The target is the META domain-containing protein from Altericroceibacterium, and the binder is a nanobody, numbered sequentially along the chain.

Target sequence: MRWSISCVLLLSLSACAIRPSADHQLADTRWRVTELDGEKPVGEKSADLTFSSNSLSANIGCNQIKGEWRVEERRLIAGPFGQTRMECRDIGLFEQEQALQSLLVASPTLTIENGRLTLQSSGHKAVLQQLNRQP

Starting nanobody, the first incumbent: QVQLQESGGGVVGPGGSLRLACAFSGRTDTINIAAWFRQTPGEERDFVAAIKWIKGTTSYGDFVEGRFTITRDNAKNTVNLQMNFLKPEDTADYYCAAKAIYPNGETEDYWGQGTQVTVSS

Here is the predicted structure of the unmutated complex.
């Protein structure tokens, strides 16, 4: 084999080592918040994050948000967000919503391990569990 | 259990001020967050303000527009709502509320009986 073929092979190996990135692990997945700032989420509806290839939608409390997302150096870069305008009527739900939105716009660090997603900023931390999907 | 008792409601002219108070007793060690809501007849309750019991961080409904301030007096186990620049649309029953979190992770919501605020000329 010629030198140019060996260089292409080395590039493909390097790409494989880098390509299992967090954005590949998040695309087309759905995650449920199980913990926010050390506490269980409040309210009757679950707080879920849904990632498409380029869009993040979330139930964050009494409202839904949607915006673009990407990953840079293990940080989730998300927003700006459009948001619904539902009234918050449960105790603590508005605060949960504000904390989650503040977390998402703060470019939090992310960690993914065994179906667990951790998002952390200087002000907030969320732990999420991946929801089962039909194969 | 947590008990809540509201006070400070009344009648005031437009642009006036009122100070609402909520006294907490019982298992106040379980309180995670305290809040004020308001309700006009025939409508759902609206969020007014909240304060995290330990951290003291505050939040406000959009209609507040900087006119209200929620504070907690740790020594007296009270939460106050200072209401300034009152408008006729602020006329409502104001409810003190709290969410308790128990050591086993169970939560419970507590609501006061309400105190009427009337803003009229």
């Amino acid at each position: 084999m010629r030198w140019s073929i060996s260089c292409v092979l080395l590039l493909s190996l390097s790409a494989c080592a880098i390509r299992p990135s967090a954005d590949h692990q998040l695309a087309d997945t759905r995650w449920r918040v199980t913990e926010l700032d050390g506490e269980k989420p409040v309210g009757e509806k679950s707080a879920d994050l849904t990632f498409s290839s380029n869009s993040l939608s979330a139930n964050i409390g009494c409202n839904q948000i949607k915006g673009e997302w990407r990953v840079e150096e293990r940080r989730l870069i998300a927003g700006p967000f459009g948001q619904t305008r539902m009234e918050c009527r449960d105790i603590g739900l508005f605060e949960q919503e504000q904390a989650l939105q503040s977390l998402l716009v703060a470019s939090p660090t992310l960690t993914i391990e065994n179906g667990r997603l951790t998002l952390q900023s200087s002000g907030h931390k969320a732990v999420l569990q991946q929801l089962n999907r039909q194969p | 259990q947590v008990q809540l008792q509201e006070s400070g409601g009344g009648v005031v002219g437009p642009g006036g001020s009122l100070r609402l108070a909520c006294a907490f007793s019982g298992r106040t060690d379980t309180i995670n967050i305290a809040a004020w809501f308001r309700q006009t007849p025939g409508e759902e309750r609206d969020f007014v303000a909240a304060i995290k019991w330990i951290k003291g961080t505050t939040s406000y409904g959009d209609f507040v527009e900087g006119r209200f301030t929620i504070t907690r007096d740790n020594a007296k186990n009270t939460v106050n709502l200072q209401m300034n620049f009152l408008k006729p649309e602020d006329t409502a029953d104001y409810y003190c509320a709290a969410k308790a979190i128990y050591p086993n992770g169970e939560t419970e919501d507590y609501w006061g009986q309400g105190t009427q605020v009337t803003v009229s000329s």

Structures and outcomes alike are computed here, and wherever this text speaks of an effect on binding, it reports a prediction and not a measurement.

The first mutant combines Lys52Gln and Ser59Lys in CDR2 with Asp109Arg in CDR3. In the incumbent, Lys52 forms a salt bridge with target Glu39, Ser59 packs against Phe94 and Glu95 and hydrogen-bonds to Glu95, and Asp109 rests on Ile91. The triple mutation is predicted to be strongly unfavorable for binding, and the incumbent stays. The model settles on no reliable placement for the mutant, so its new contacts cannot be read. One plausible contribution is the loss of the positive charge that Lys52 offers Glu39, although the three mutations cannot be separated.

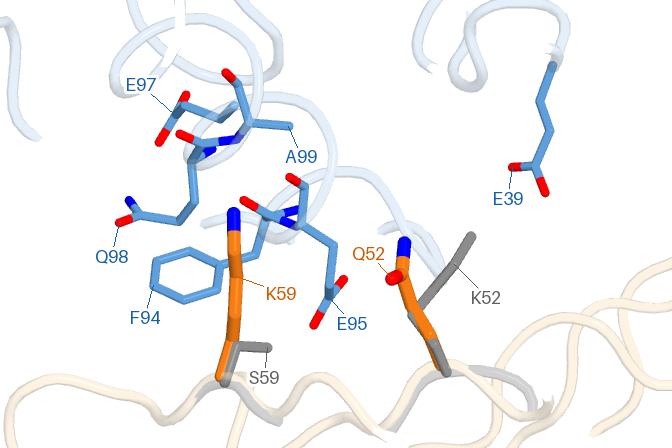
Close-up of Ser59Lys and Lys52Gln, laid onto the earlier design's pose, with old side chains in gray, new ones in orange and target residues, including Glu39, Phe94 and Glu95, in blue. These views use one predicted model apiece and draw its polar contacts as dashes; the text follows the consensus of the predictions, so the two can differ.

The second mutant carries Ile33Val in CDR1 together with Asp109Ser and Tyr110Asn in CDR3. Ile33 packs against target Gly92 and Glu95, Asp109 against Ile91, and Tyr110 makes only marginal contact with Ile91. The predicted grip of this variant on the target loosens greatly, and the incumbent is retained. No dependable interface emerges from the model. Valine is smaller than isoleucine, serine lacks the charge of aspartate, and asparagine lacks the aromatic ring of tyrosine; any of these losses may contribute, but the combination does not say which.

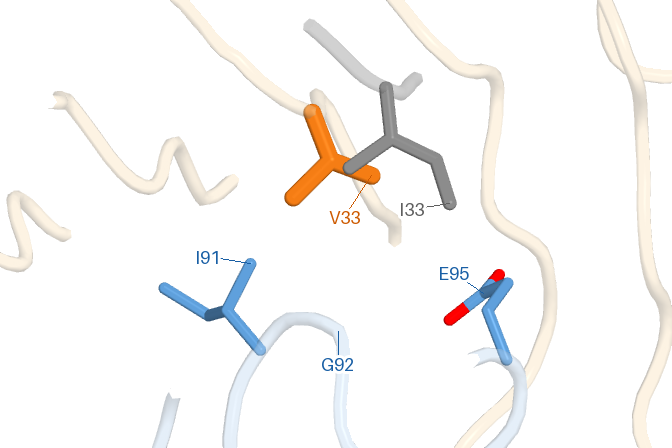
Close-up of Ile33Val beside target residues Ile91, Gly92 and Glu95.

The third mutant has a single mutation, Ala97Phe, in CDR3. Ala97 is a small residue that packs against target Ile91. The model expects the phenylalanine variant to be a far looser binder than the incumbent, which therefore stands. The position of the mutant on the target is left unresolved. Since nothing else changes, the result belongs to this substitution, and the likely reason is size: a bulky aromatic ring probably does not fit where a methyl group sits close to Ile91.

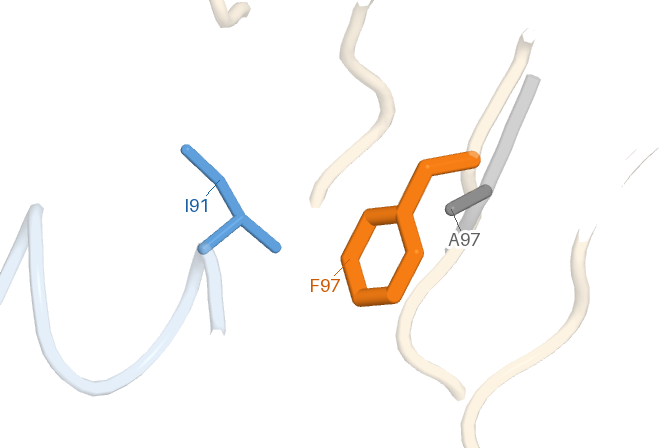
Close-up of Ala97Phe beside target residue Ile91.

The fourth mutant pairs Ile33Thr in CDR1 with Lys99Leu in CDR3. Ile33 lies against target Gly92 and Glu95, while Lys99 packs along Val42 and Ile91. In this variant, the predicted interaction with the target is severely weakened, and the incumbent is kept. Again the model gives no trustworthy contacts. Threonine is more polar than isoleucine, which may cost some packing at position 33. Leucine would seem suited to Val42 and Ile91, so hydrophobic character at position 99 is evidently not enough to rescue the pair.

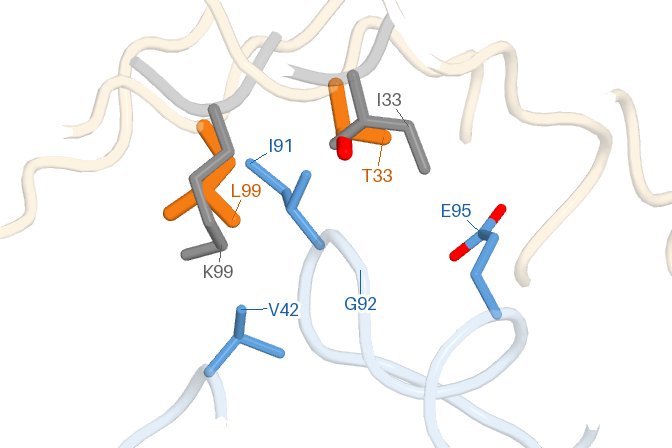
Close-up of Ile33Thr and Lys99Leu beside target residues Val42, Ile91, Gly92 and Glu95.

The fifth mutant changes two CDR3 residues at the margin of the interface, Gly105Arg and Tyr110Trp. Gly105 lies at the edge of contact with target Lys40, and Tyr110 at the edge of contact with Ile91. With both mutations in place, the binder is predicted to perform about as well as the incumbent, and they are not carried forward. Arg105 and Trp110 touch the same target residues as lightly as their predecessors did. Elsewhere, the side chain of binder Arg45 gains a hydrogen bond to the backbone of target Arg89, while Ile33 loses its packing on Gly92. The small effect is consistent with two side chains that hardly engage the target; moreover, an arginine near Lys40 offers no attraction of charge.

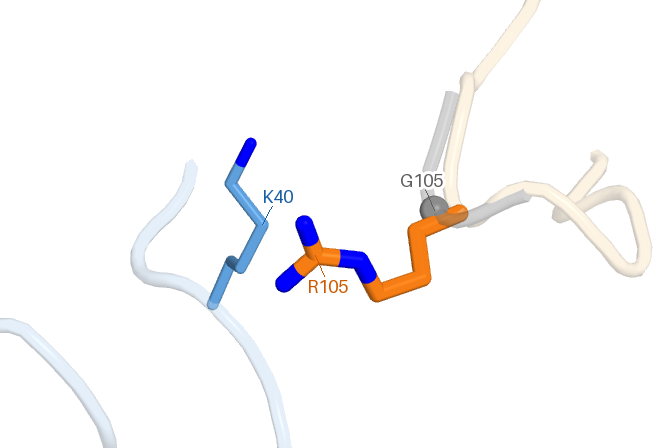
Close-up of Gly105Arg beside target residue Lys40.

The sixth mutant is Ala34Ser in CDR1, at a residue with no steady contact to the target. Predicted engagement of the target persists essentially unchanged, and the incumbent remains in place. Ser34 makes no steady contact either, and the one recorded difference is that neighboring Ile33 no longer packs on Gly92. A small polar residue replacing a small nonpolar one, away from the target, would be expected to matter little.

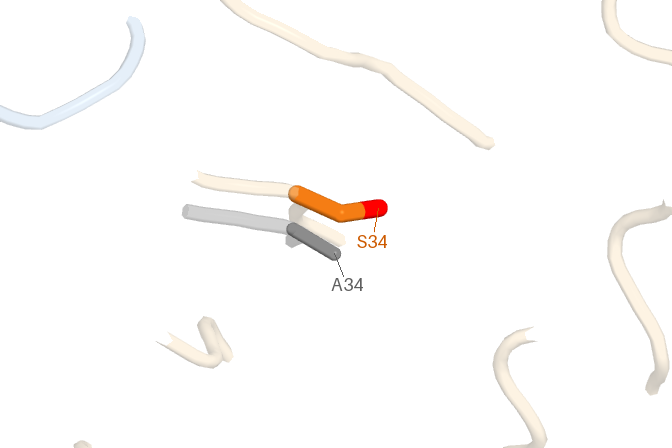
Close-up of Ala34Ser, with no target residue close enough to be drawn.

The seventh mutant joins Ile33Phe in CDR1 to Lys52Gly and Ser59Ala in CDR2. The residues replaced are Ile33, packed on target Gly92 and Glu95; Lys52, bridged to Glu39; and Ser59, which packs on Phe94 and Glu95 and hydrogen-bonds to Glu95. The combination is predicted to be highly unfavorable for binding, and the incumbent is unchanged. The modelled pose is too uncertain to interpret. Glycine has no side chain with which to reach Glu39, and alanine cannot replace the hydrogen bond of Ser59, so lost polar contacts are a reasonable, though unproven, explanation.

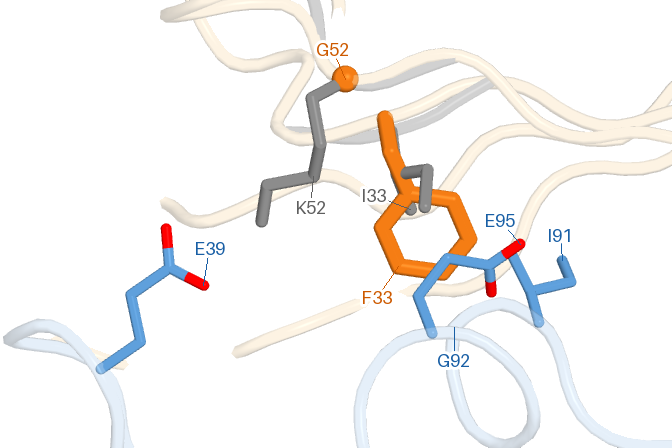
Close-up of Ile33Phe and Lys52Gly, laid onto the earlier design's pose, beside target residues Glu39, Ile91, Gly92 and Glu95.

The eighth mutant makes CDR3 more hydrophobic through Ala97Ile, Lys99Phe and Asp109Ile. All three original residues pack against target Ile91, and Lys99 also reaches Val42. The predicted grip of the triple variant loosens drastically, and the incumbent survives. No credible arrangement at the interface is obtained. Although the target surface here includes Ile91 and Val42, the added hydrophobic bulk does not help; crowding at position 97 is one possibility, in keeping with the result for Ala97Phe.

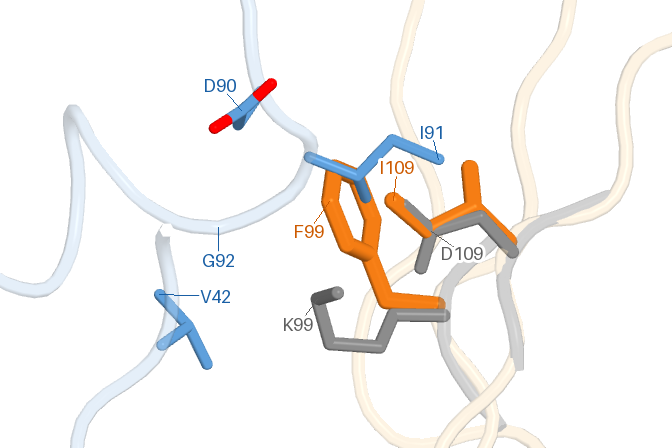
Close-up of Lys99Phe and Asp109Ile, laid onto the earlier design's pose, beside target residues Val42, Asp90, Ile91 and Gly92.

The ninth mutant is Asn32Tyr in CDR1. Asn32 hydrogen-bonds to target Glu39. The model rates the tyrosine variant as likely looser than the incumbent, by a clear but not extreme margin, and Asn32 is kept. Tyr32 retains the hydrogen bond and adds packing on Glu39. Binder Lys55 and Lys99 gain salt bridges with Glu39 and Asp90, respectively, but Asp109 now lies near the like charge of Asp90, and Ser59 loses its packing on Phe94. The larger ring may disturb the surrounding fit enough to outweigh its own added contacts.

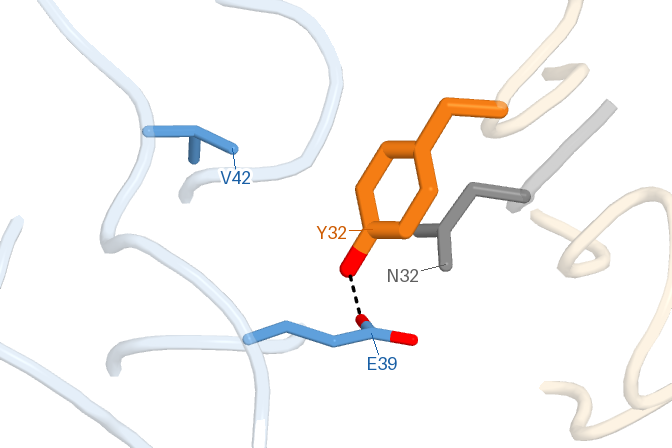
Close-up of Asn32Tyr beside target residues Glu39 and Val42.

The tenth mutant is Ser59Trp in CDR2, which replaces the serine that packs on target Phe94 and Glu95 and hydrogen-bonds to Glu95. In this variant, the predicted interaction with the target is strengthened, and Trp59 enters the new incumbent. The tryptophan packs on Phe94, Glu95 and Gln98, while the hydrogen bond to Glu95 disappears and Ile33 loses its packing on Gly92. A large aromatic side chain probably suits the helical surface around Phe94, where its broader packing appears to compensate for the lost polar contact.

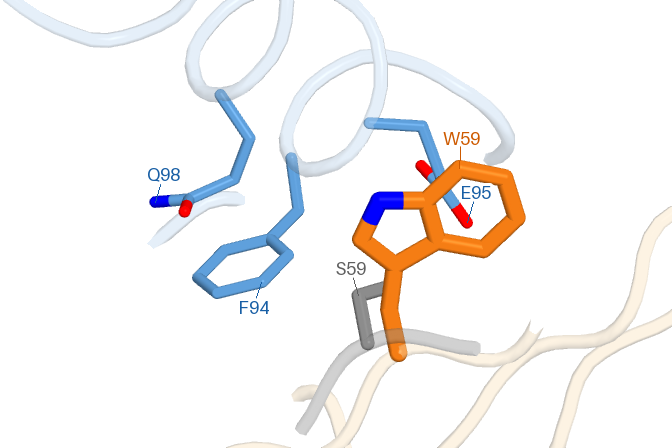
Close-up of Ser59Trp beside target residues Phe94, Glu95 and Gln98.

The eleventh mutant returns to Ala34Ser, now in the presence of Trp59. Ala34 still has no steady contact with the target. With serine in place, the binder is predicted to match the incumbent, which is left as it is. Ser34 also remains out of steady contact, and no other contact changes. The repeated result supports the view that this position has little direct influence on the interface.

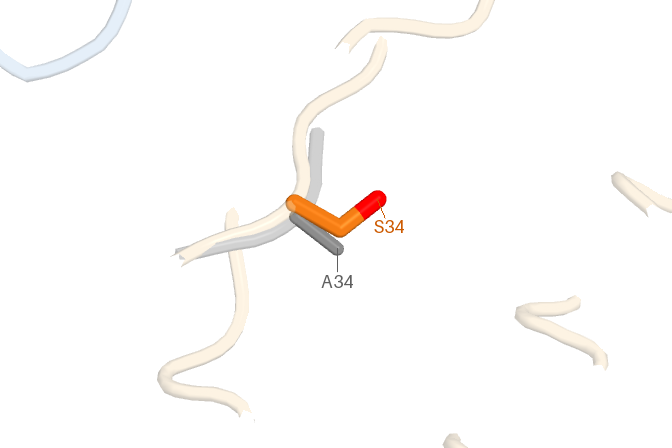
Close-up of Ala34Ser in the design carrying Trp59, with no target residue close enough to be drawn.

The twelfth mutant places Ala97Pro, Gly105Ala and Asp109Asn together in CDR3. Ala97 and Asp109 pack on target Ile91, and Gly105 has no steady contact. Predicted engagement of the target wanes, and none of the three mutations is adopted. Pro97 and Asn109 still pack on Ile91, Asn109 adds a hydrogen bond to Asp90, and Ala105 lightly touches Lys40. Ile33 and Ala35 gain packing on Ile91, and Asp46 gains a salt bridge with Arg89; in exchange, Lys99 leaves Val42 and Trp111 leaves Ile91. These lost contacts may matter, but the mixed changes do not identify a responsible mutation.

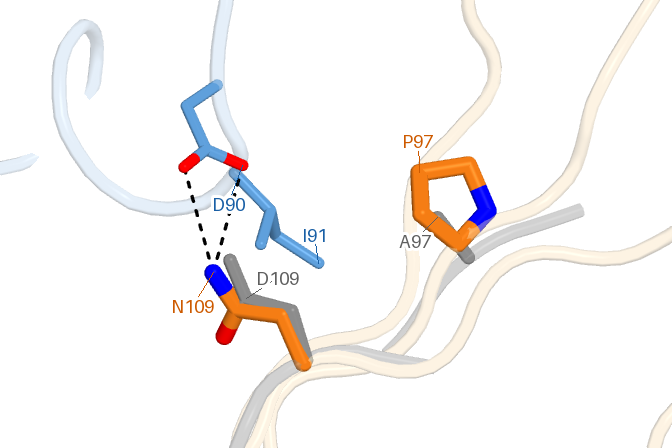
Close-up of Asp109Asn and Ala97Pro beside target residues Asp90 and Ile91.

The thirteenth mutant combines Ile33Arg in CDR1 with Thr58Leu in CDR2. In the incumbent, Ile33 packs on target Glu95, whereas Thr58 has no steady contact. The pair is predicted to be favorable for binding, and both mutations are carried forward. Arg33 forms salt bridges with Glu39 and Glu95 and packs on Ile91; Leu58 remains without steady contact. Asp46 also packs on Glu87 and hydrogen-bonds to the backbone of Cys88, although Glu43 comes near the like charge of Glu87. The positive charge of arginine between two glutamates offers a natural explanation, but a contribution from Leu58 cannot be excluded.

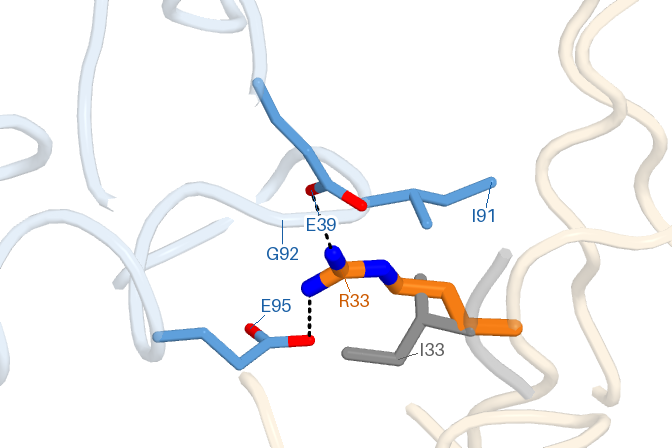
Close-up of Ile33Arg beside target residues Glu39, Ile91, Gly92 and Glu95.

The fourteenth mutant contains Trp59Asp in CDR2 and Ala97Tyr and Asp109Asn in CDR3. Trp59 packs on target Phe94 and Glu95, and the other two residues pack on Ile91. The predicted grip on the target loosens by a large margin, leaving the incumbent intact. The model finds no convincing pose. Aspartate at position 59 gives up the aromatic surface and brings a negative charge toward Glu95, a likely source of repulsion, while the bulk of Tyr97 may add to the difficulty.

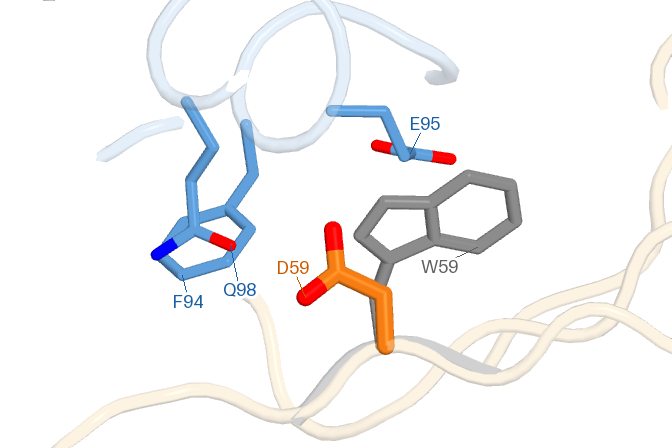
Close-up of Trp59Asp, laid onto the earlier design's pose, beside target residues Phe94, Glu95 and Gln98.

The fifteenth mutant tests Asp109Asn alone. Asp109 packs on target Ile91. The model places the variant as likely looser than the incumbent, and the aspartate is retained. Asn109 keeps the packing and gains a hydrogen bond to Asp90, and Ala35 gains packing on Ile91. However, Arg45 loses its salt bridge with Asp90, and both Ala97 and Trp111 lose their packing on Ile91. The new hydrogen bond seems not to repay these losses.

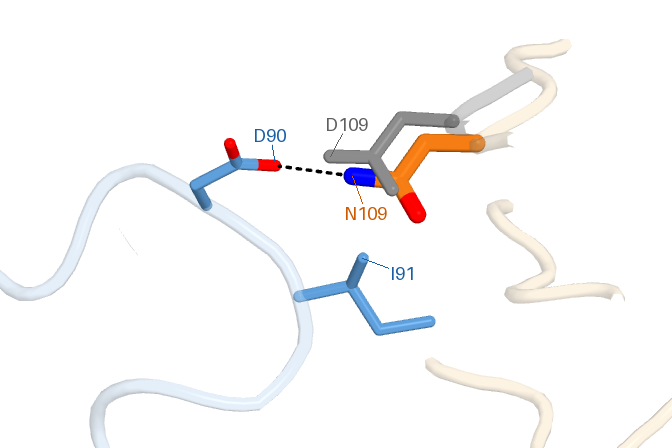
Close-up of Asp109Asn beside target residues Asp90 and Ile91.

The sixteenth mutant joins Ala50Ser in CDR2 to Ala97Pro and Lys99Gln in CDR3. Ala50 grazes target Glu95, while Ala97 and Lys99 pack on Ile91. In this variant, the predicted interaction with the target is strengthened, and all three mutations are accepted. Ser50 hydrogen-bonds to Glu95, and Pro97 and Gln99 maintain packing on Ile91. Arg33 gains packing on Gly92, Ala35 on Ile91, and Glu106 forms a salt bridge with Lys40; Asp46 loses its hydrogen bond to the backbone of Cys88, and Trp111 its packing on Ile91. The polar serine plausibly suits Glu95, but the gain belongs to the combination.

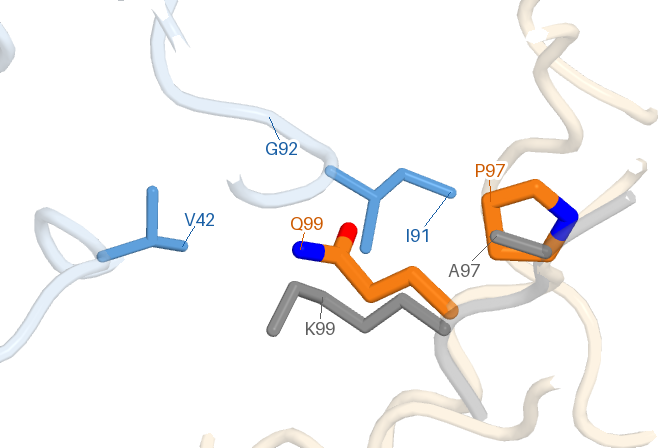
Close-up of Lys99Gln and Ala97Pro beside target residues Val42, Ile91 and Gly92.

This last mutant is the best design overall and is predicted to be far better than the starting nanobody. It carries Ile33Arg, Ala50Ser, Thr58Leu, Ser59Trp, Ala97Pro and Lys99Gln.

Final nanobody: QVQLQESGGGVVGPGGSLRLACAFSGRTDTINRAAWFRQTPGEERDFVASIKWIKGTLWYGDFVEGRFTITRDNAKNTVNLQMNFLKPEDTADYYCPAQAIYPNGETEDYWGQGTQVTVSS

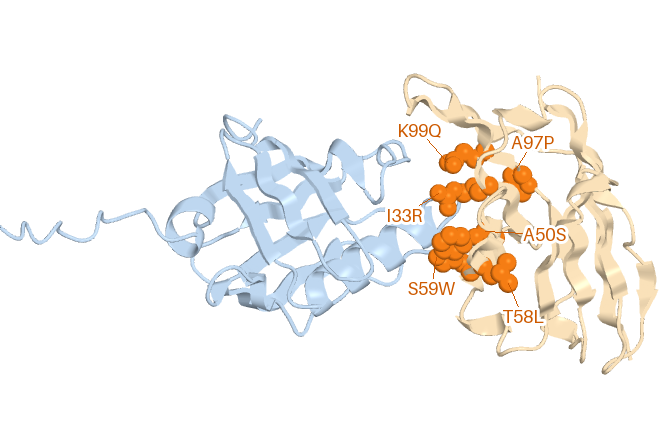
The whole final complex, with the target in pale blue, the binder in pale orange and the side chains that differ from the start as orange spheres.

Taken together, the predictions favor a binder that meets the acidic residues Glu39 and Glu95 with positive or hydrogen-bonding side chains. Arginine at position 33 fits this pattern, as do the retained Asn32 and Lys52 and, less certainly, Ser50. Position 59 favors a large aromatic residue against Phe94, and tryptophan there is supported by a mutation tested alone. Around Ile91, position 97 appears to need a compact residue: alanine and proline are both compatible with good designs, phenylalanine alone is strongly disfavored, and isoleucine and tyrosine occur only in failing combinations. Position 99 accepts lysine or glutamine, while the variants with leucine or phenylalanine fare badly alongside other changes. Aspartate is best kept at position 109, since even the close substitute asparagine is unfavorable by itself. In the framework, Glu44 and Arg45 complement the charges of Arg89 and Asp90 and are worth preserving. The predictions advise against removing Lys52, placing negative charge near Glu95, or adding bulk beside Ile91, though the evidence on the first two comes only from combined mutations. Positions 34, 105 and 110 offer little leverage on present evidence.